Designing a minibinder against an archaeal glycosyltransferase

The target is a glycosyltransferase from Archaea, possibly a single domain of the full protein. Its site centres on an exposed strand, I55 to H59, followed by a loop carrying I60 and M63. Helices flank the strand, presenting L46, S50 and E51 on one side and F67, T71 and R79 on the other.

Target sequence: MRKKDKIIAVIPAYNEEKTIKKVIKETSKYVDEIIVVNDGSKDATLKEVSETNAITVSHIVNMGLGFTLATGCEAAIKRGASIIIHVDGDGQHSSTEIPKLVKALVDNGLDIVFGSRPQDKTMPFVKRLGNETIYQMSKFMFKIDVKDTQTGFRCFRANVYDKIKWKSSRYAVASEIVKNVGINKLKYKEVEVKTIYLDNYKGTTIIDGAKIGFDMILWRLGIC

Starting binder, 92 residues: KDKLIIVRAPVDPDNIEEQLKLMVKQVKEIVKNVKGFDKEEVFKKIDKLVEEFLDDFDDDDDDLYFEKDEDDYNVSLTYKDNILTIEITFYN

In silico complex, binder last:
Amino acid sequence: MRKKDKIIAVIPAYNEEKTIKKVIKETSKYVDEIIVVNDGSKDATLKEVSETNAITVSHIVNMGLGFTLATGCEAAIKRGASIIIHVDGDGQHSSTEIPKLVKALVDNGLDIVFGSRPQDKTMPFVKRLGNETIYQMSKFMFKIDVKDTQTGFRCFRANVYDKIKWKSSRYAVASEIVKNVGINKLKYKEVEVKTIYLDNYKGTTIIDGAKIGFDMILWRLGIC
Amino acid sequence: KDKLIIVRAPVDPDNIEEQLKLMVKQVKEIVKNVKGFDKEEVFKKIDKLVEEFLDDFDDDDDDLYFEKDEDDYNVSLTYKDNILTIEITFYN
């Protein structure tokens, strides 16, 4: 029989005291281990995480999403993960979708699966135009057809981490992963997943979108 | 399953003692929520590990590793590439 895959979830957390404990509990139903990376939270996030069975990784200061995910991925690989799942700590992902992502990865022999969020028609037009622009840039510049380039819900084989890993410390991590999948011609799929929309909107800012667009130009030119 | 706790911080070698104090405080805060262990004993081992590290630490050092391996838990302190890491594994 084929050896069972060890599935480790990596959950970045910065000031997620209200949601992180629930996200951990729901995710634990579908994975073998959870690594939470607290990125210098100033609220009760670390306390909430420490009350769970999750592996607790803590940065003393906020170092940014990119460094946070890298720390979590490195820890997951060291713990023998064969499959790594990125799950945001804010509760917008439904952990019940994890089996769908894992099944797509395994059954199709893929390197990575992106959990695509349904398009939010209530999103301001400027942000929707920005997201479409980033999508078209990634498709044109890097030959990858992933519509939700900003998704944080990803499922991938641990052995491709070196081919997708990123240098971005903060806002461009999701786009850089998509770029790396494209330029390394990895086997990928985008799968629509349920999204839990909260009262507070937490999206990429217009400024962050502009910075991502600039970074994509630099990546295409080979500068970064 | 083992309970694993990792606390990391970038450090300036000139500021290492102050950074270790912050890290130890955070480690102890997390350890307070771990069940089934003598927390005061664990705290003493962490403090001793830090004392031994500070006694040996020199501005010229590249990589240092210190460890207290007990029957039911392990505590380590690593200094590498100007990053301090305190790692605790509680065995179950």

All structures and binding outcomes here come from computation, and none has been measured. In the starting model, the binder's first strand pairs with the target's strand through backbone hydrogen bonds, while its first helix lies over the target's L46, S50 and I60. Mutations always name binder residues, and each mutant is built on the best design so far and compared with it.

V7I, in the binder's first strand, is predicted to disfavor binding. Valine rests against the target's I60, and isoleucine keeps that contact while also reaching S58. The added contact does not explain the loss, and the starting design stays.

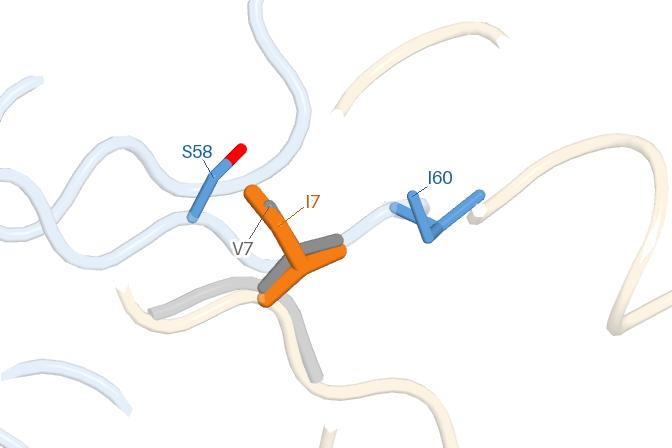
V7I beside the target's S58 and I60, with the old side chain gray, the new one orange and target residues blue. Only one of the repeated predictions is pictured each time, with dashes for its possible hydrogen bonds; a bond that most other predictions lack is treated as absent in the text.

For I30A, in the first helix, the computed effect is strongly unfavorable. Isoleucine lies against the target's L46 and S50, and with alanine the complex can no longer be modelled reliably. In this version of the binder, that packing may help seat the helix.

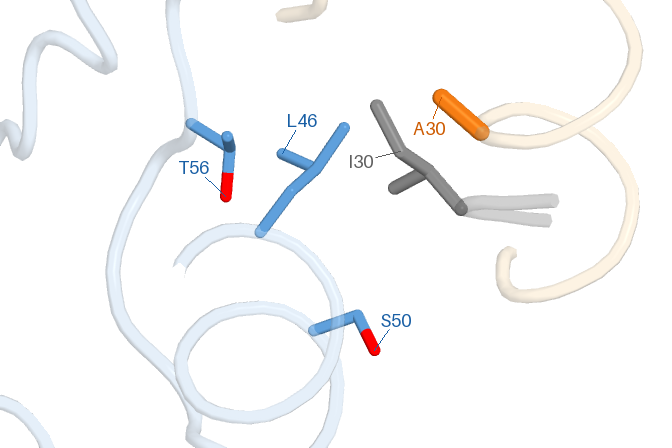
I30A with the target's L46, S50 and T56.

The mutant combining V7I, R8I and Y79K seems, in the prediction, to bind more strongly than the best design so far. Position 8 keeps its backbone hydrogen bonds to the target's S58 and I60, but trades arginine's hydrogen bond to T71 for packing against H59. The binder's position 7 still touches the target's I60, its position 79 stays off the interface, and its K1 loses a hydrogen bond to the backbone of target D32. Since V7I alone does worse, a nonpolar, strand-favoring residue at 8 is a plausible source of the gain, though R8I is not isolated. All three mutations are carried forward.

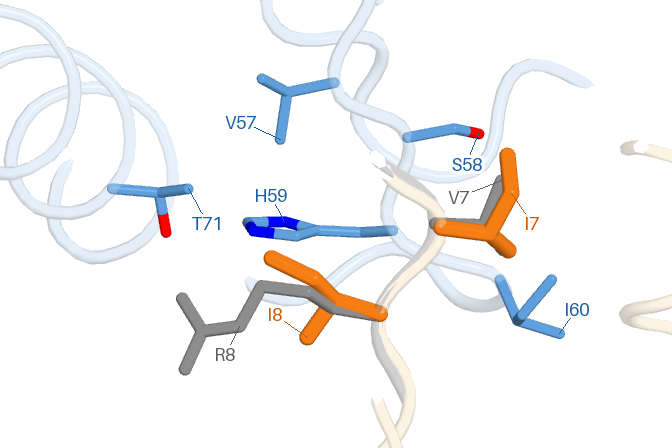
R8I and V7I with the target's V57, S58, H59, I60 and T71.

The N92Q mutant is computed to be about equivalent to the best design so far. Neither amide side chain makes lasting contact with the target from the binder's last position, so N92 stays.

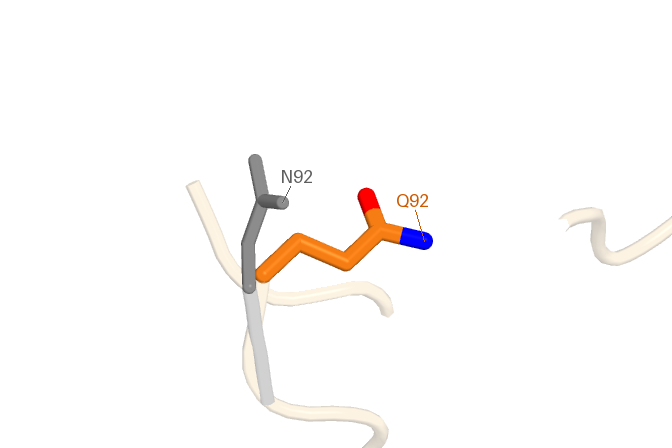
N92Q, with no target residue near enough to draw.

Q26A, in the first helix, strongly disfavors predicted binding. Glutamine does two jobs here, packing against the target's L46 and I60 while hydrogen bonding to S58. Alanine only grazes I60, and a new contact between the binder's I7 and target S58 does not compensate. The spot appears to need both reach and a polar tip.

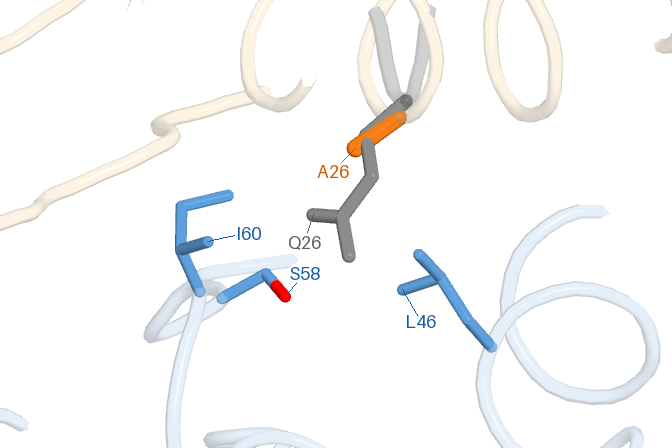
Q26A with the target's L46, S58 and I60.

The modelled effect of I6R is unfavorable. Both residues make backbone hydrogen bonds to the target's T56 and S58 and lie against V57, so the contacts alone give no explanation. A flexible, charged side chain may simply be a poorer neighbor for valine than isoleucine is.

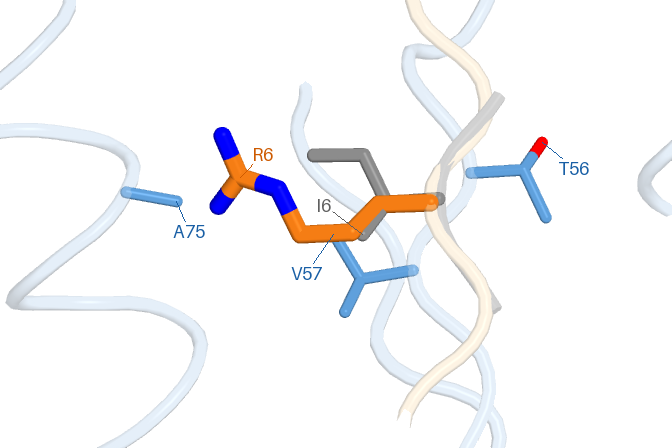
I6R with the target's T56, V57 and A75.

With K1S, N33A and F66L together, the binder is expected to bind about as strongly as before. At position 33, a hydrogen bond to the target's S50 gives way to packing against the same residue, while binder positions 1 and 66 have no stable target contact in either form. The hydrogen bond looks replaceable, but the set is not kept.

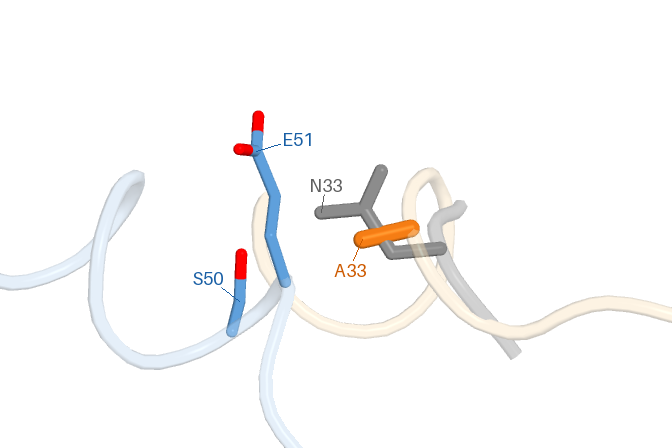
N33A with the target's S50 and E51.

Set against the best design so far, I7W is predicted to bind worse. Tryptophan touches the target's S58 as well as I60, and the binder's K3 and I5 gain contacts with target S50 and T56. However, the binder's Q26 loses its hold on target L46 and S58, and its N33 loses the hydrogen bond to target S50. The large ring probably crowds the helix out of position.

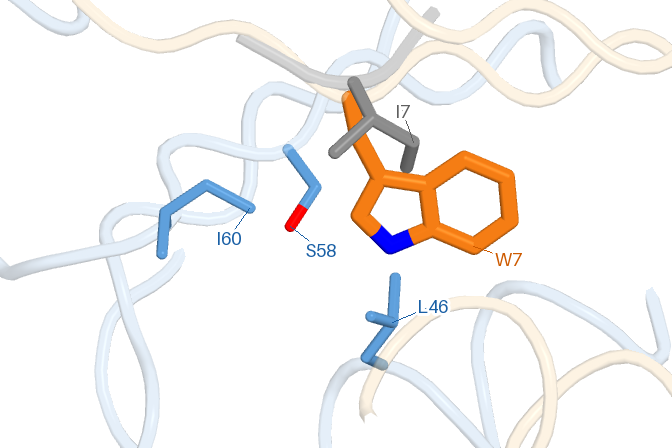
I7W with the target's L46, S58 and I60.

L4F, L22Y and M23Q together weigh heavily against predicted binding. Beforehand, the binder's L4 lies against the target's I55 and R79 and pairs with the T56 backbone, while M23 contacts target I60 and L22 just brushes it. Afterwards, no reliable arrangement of the complex emerges. Added bulk or added polarity at these hydrophobic contacts could be responsible, and no single mutation can be blamed.

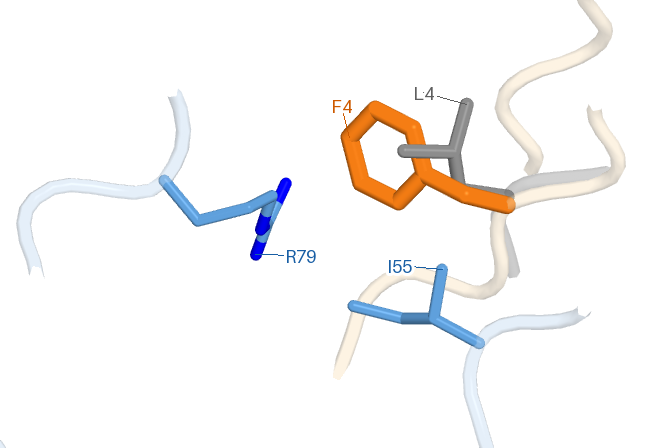
L4F with the target's I55 and R79.

For I83F, in the fourth strand, the computed effect is favorable. Isoleucine makes no lasting target contact, whereas phenylalanine reaches the target's M63 and F67. Methionine and aromatic side chains are both good partners for an aromatic ring, so the gain likely comes from covering more hydrophobic surface. The binder's P10 also picks up target V61, and its K1 regains the bond to target D32. I83F is carried forward.

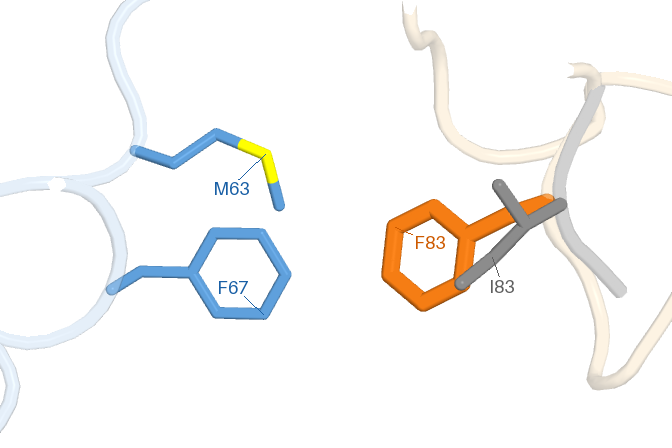
I83F with the target's M63 and F67.

The I16V mutant appears to have about the same predicted affinity as the best design so far. Neither side chain engages the target, and the loss of packing between the binder's N33 and target S50 makes little difference. I16 stays.

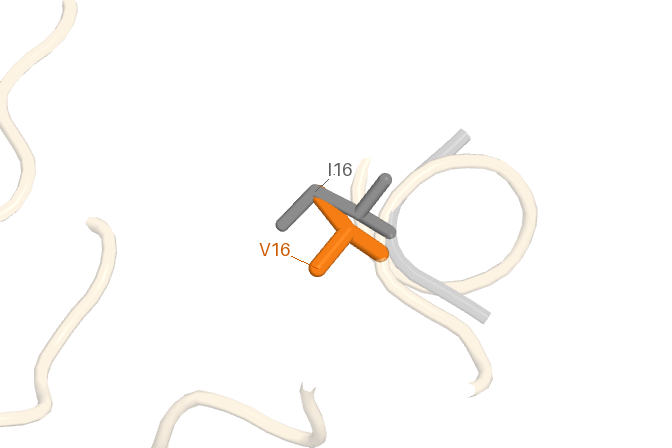
I16V, with no target residue within drawing range.

K3Y is modelled as binding worse than the best design so far. Lysine hydrogen bonds to the backbone of the target's T52 and A54, whereas tyrosine merely rests against N53, and the bond from the binder's K1 to target D32 also goes. Lysine's flexible arm and charged amine probably suit the exposed carbonyls at the end of the target helix better than a rigid ring does.

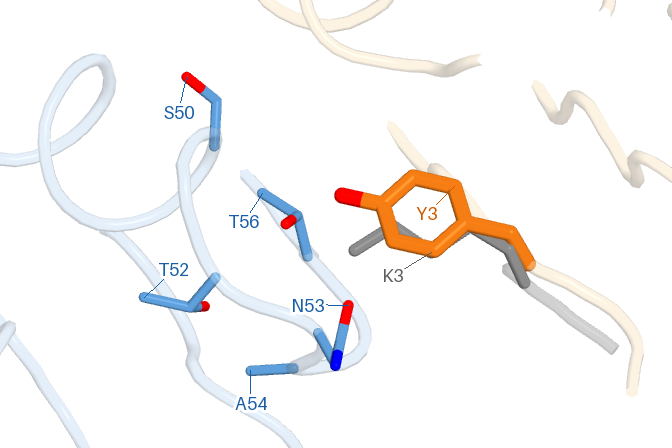
K3Y with the target's S50, T52, N53, A54 and T56.

The combination of K3A, L4E and L22K disfavors binding in the model. Glutamate at 4 forms a salt bridge with the target's R79, but gives up leucine's packing on I55 and backbone pairing with T56. Alanine at 3 loses the bonds to target T52 and A54, position 22 still only skims target I60, and K1 lets go of target D32. One salt bridge apparently cannot repay these combined losses.

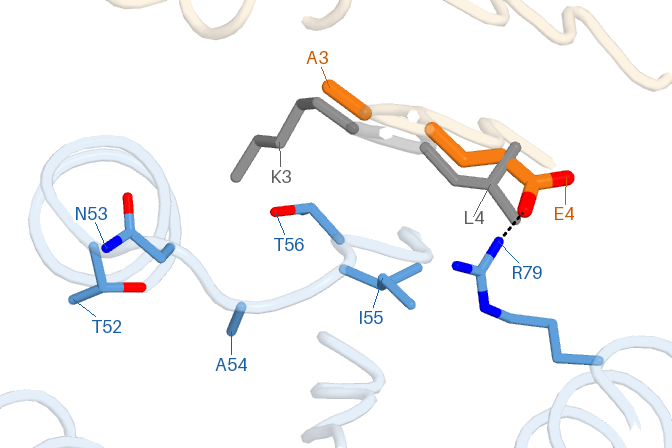
L4E and K3A with the target's T52, N53, A54, I55, T56 and R79.

The predicted effect of L4P is roughly null. Proline has no backbone NH to donate, and the pairing with the target's T56 disappears, but its ring covers I55 and reaches R79. The binder's K1, K3 and N33 also lose a contact each. That so much is tolerated is surprising, and suggests that nonpolar contact with target I55 matters more here than the backbone bond. The mutation is not kept.

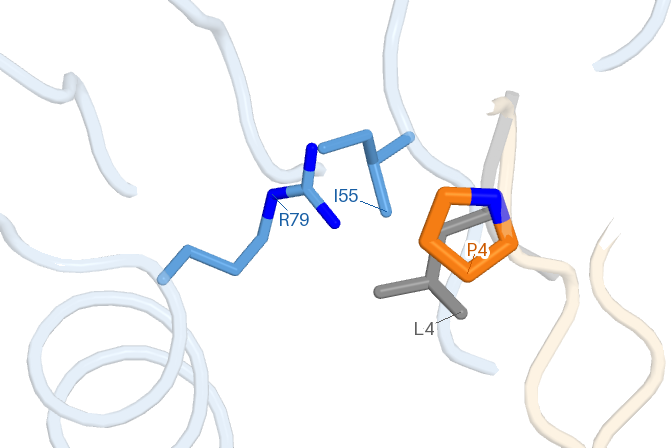
L4P with the target's I55 and R79.

The mutant carrying I5Y, I6M and I8L is expected to bind less strongly than the best design so far. Tyrosine at 5 turns a faint contact with the target's T56 into packing on T56 and S50, methionine at 6 preserves the old contacts, and leucine at 8 shifts from target H59 to T71. Elsewhere, the binder's K3, P10 and N33 each lose a contact. All three mutations remove a beta-branched residue, which may leave the strand less well shaped for pairing, but their effects cannot be separated.

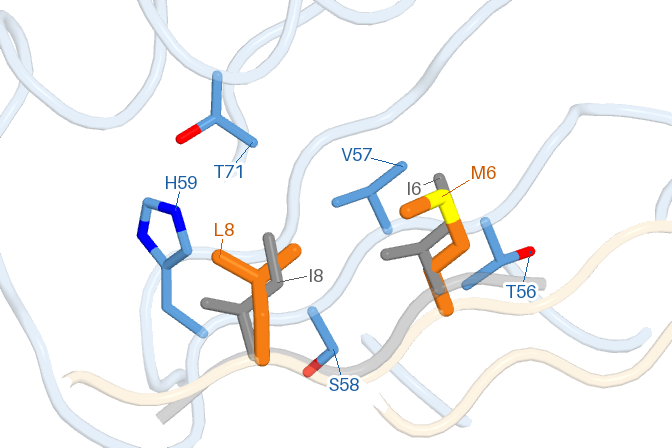
I8L and I6M with the target's T56, V57, S58, H59 and T71.

Compared with the best design so far, L4V has better computed binding. Valine keeps both the packing on the target's I55 and the backbone pairing with T56. The binder's K3 exchanges a bond to the backbone of target A54 for one to S50, while K1 and N33 lose their hydrogen bonds. These shifts do not clearly explain the gain, though valine's preference for strands may contribute. L4V is carried forward.

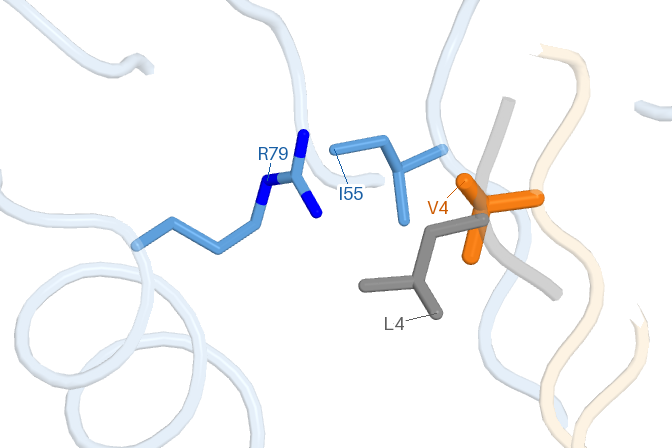
L4V with the target's I55 and R79.

I8A, in the first strand, is predicted to disfavor binding strongly. The backbone bonds to the target's S58 and I60 survive, and the binder's K1 regains target D32, but isoleucine's packing, in this design against target V57, is gone. Backbone pairing alone seems insufficient at this position.

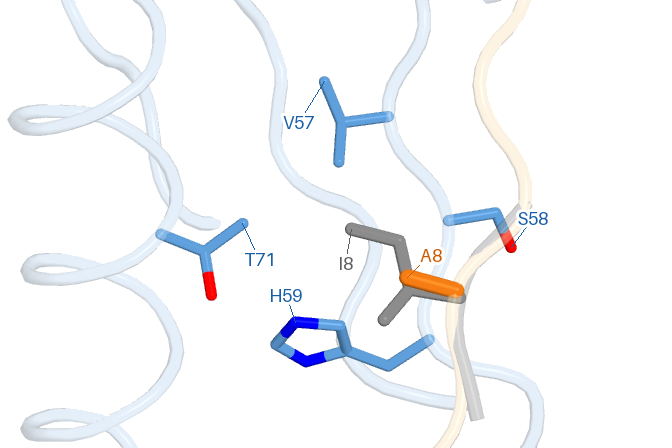
I8A with the target's V57, S58, H59 and T71.

For P10Q, I30A and N33A together, the modelled effect is favorable. Positions 10 and 30 loosen, leaving only light contact with the target's M63 and with L46 and S50, respectively. Alanine at 33 now settles against target S50 and E51, and the binder's K3 adds packing on S50 and bonds to the V49 and A54 backbone, while its I7 leaves target I60. Recall that I30A alone is very damaging in the starting design. Here, two small residues may let the helix sit differently, or the improved strand contacts may make I30 dispensable. No one mutation can take the credit, and all three are kept.

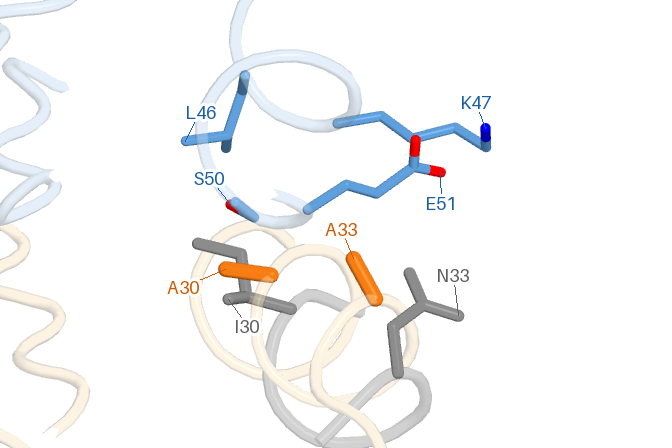
I30A and N33A with the target's L46, K47, S50 and E51.

This mutant is the best design overall. It carries L4V, V7I, R8I, P10Q, I30A, N33A, Y79K and I83F, and is predicted to bind far better than the start, with a confidently modelled interface.

Final binder: KDKVIIIIAQVDPDNIEEQLKLMVKQVKEAVKAVKGFDKEEVFKKIDKLVEEFLDDFDDDDDDLYFEKDEDDYNVSLTKKDNFLTIEITFYN

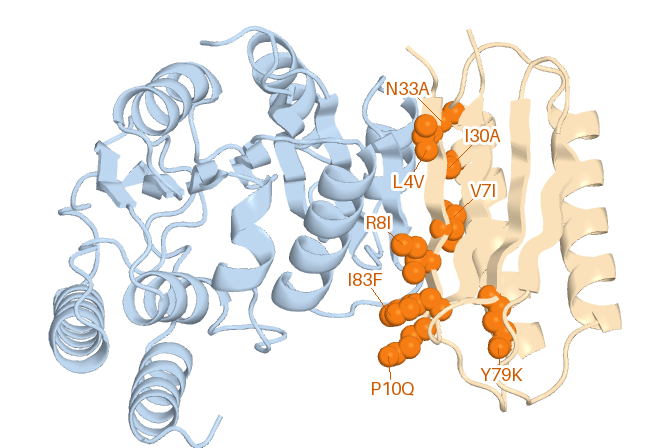
The final complex, with the target pale blue, the binder pale orange and side chains that differ from the start as orange spheres.

For this target, the predictions favor a binder strand that pairs with the backbone of T56, S58 and I60 and places beta-branched hydrophobic residues over I55 and V57: valine at binder position 4 and isoleucine at 6 and 8. They also favor lysine at 3 for the backbone carbonyls around target V49 to A54, glutamine at 26 to span target L46, S58 and I60, and phenylalanine at 83 against target F67. The binder's A9, Q19, L22 and M23 surround target I60 in the final model, and alanine at 33 fits against target S50 and E51.

The predictions argue against a bulky ring at binder position 3 or 7, arginine at 6, and alanine at 8 or 26. Shrinking position 30 is costly on its own in the starting design and succeeds only alongside other changes, so each mutation needs to be judged in the design that carries it.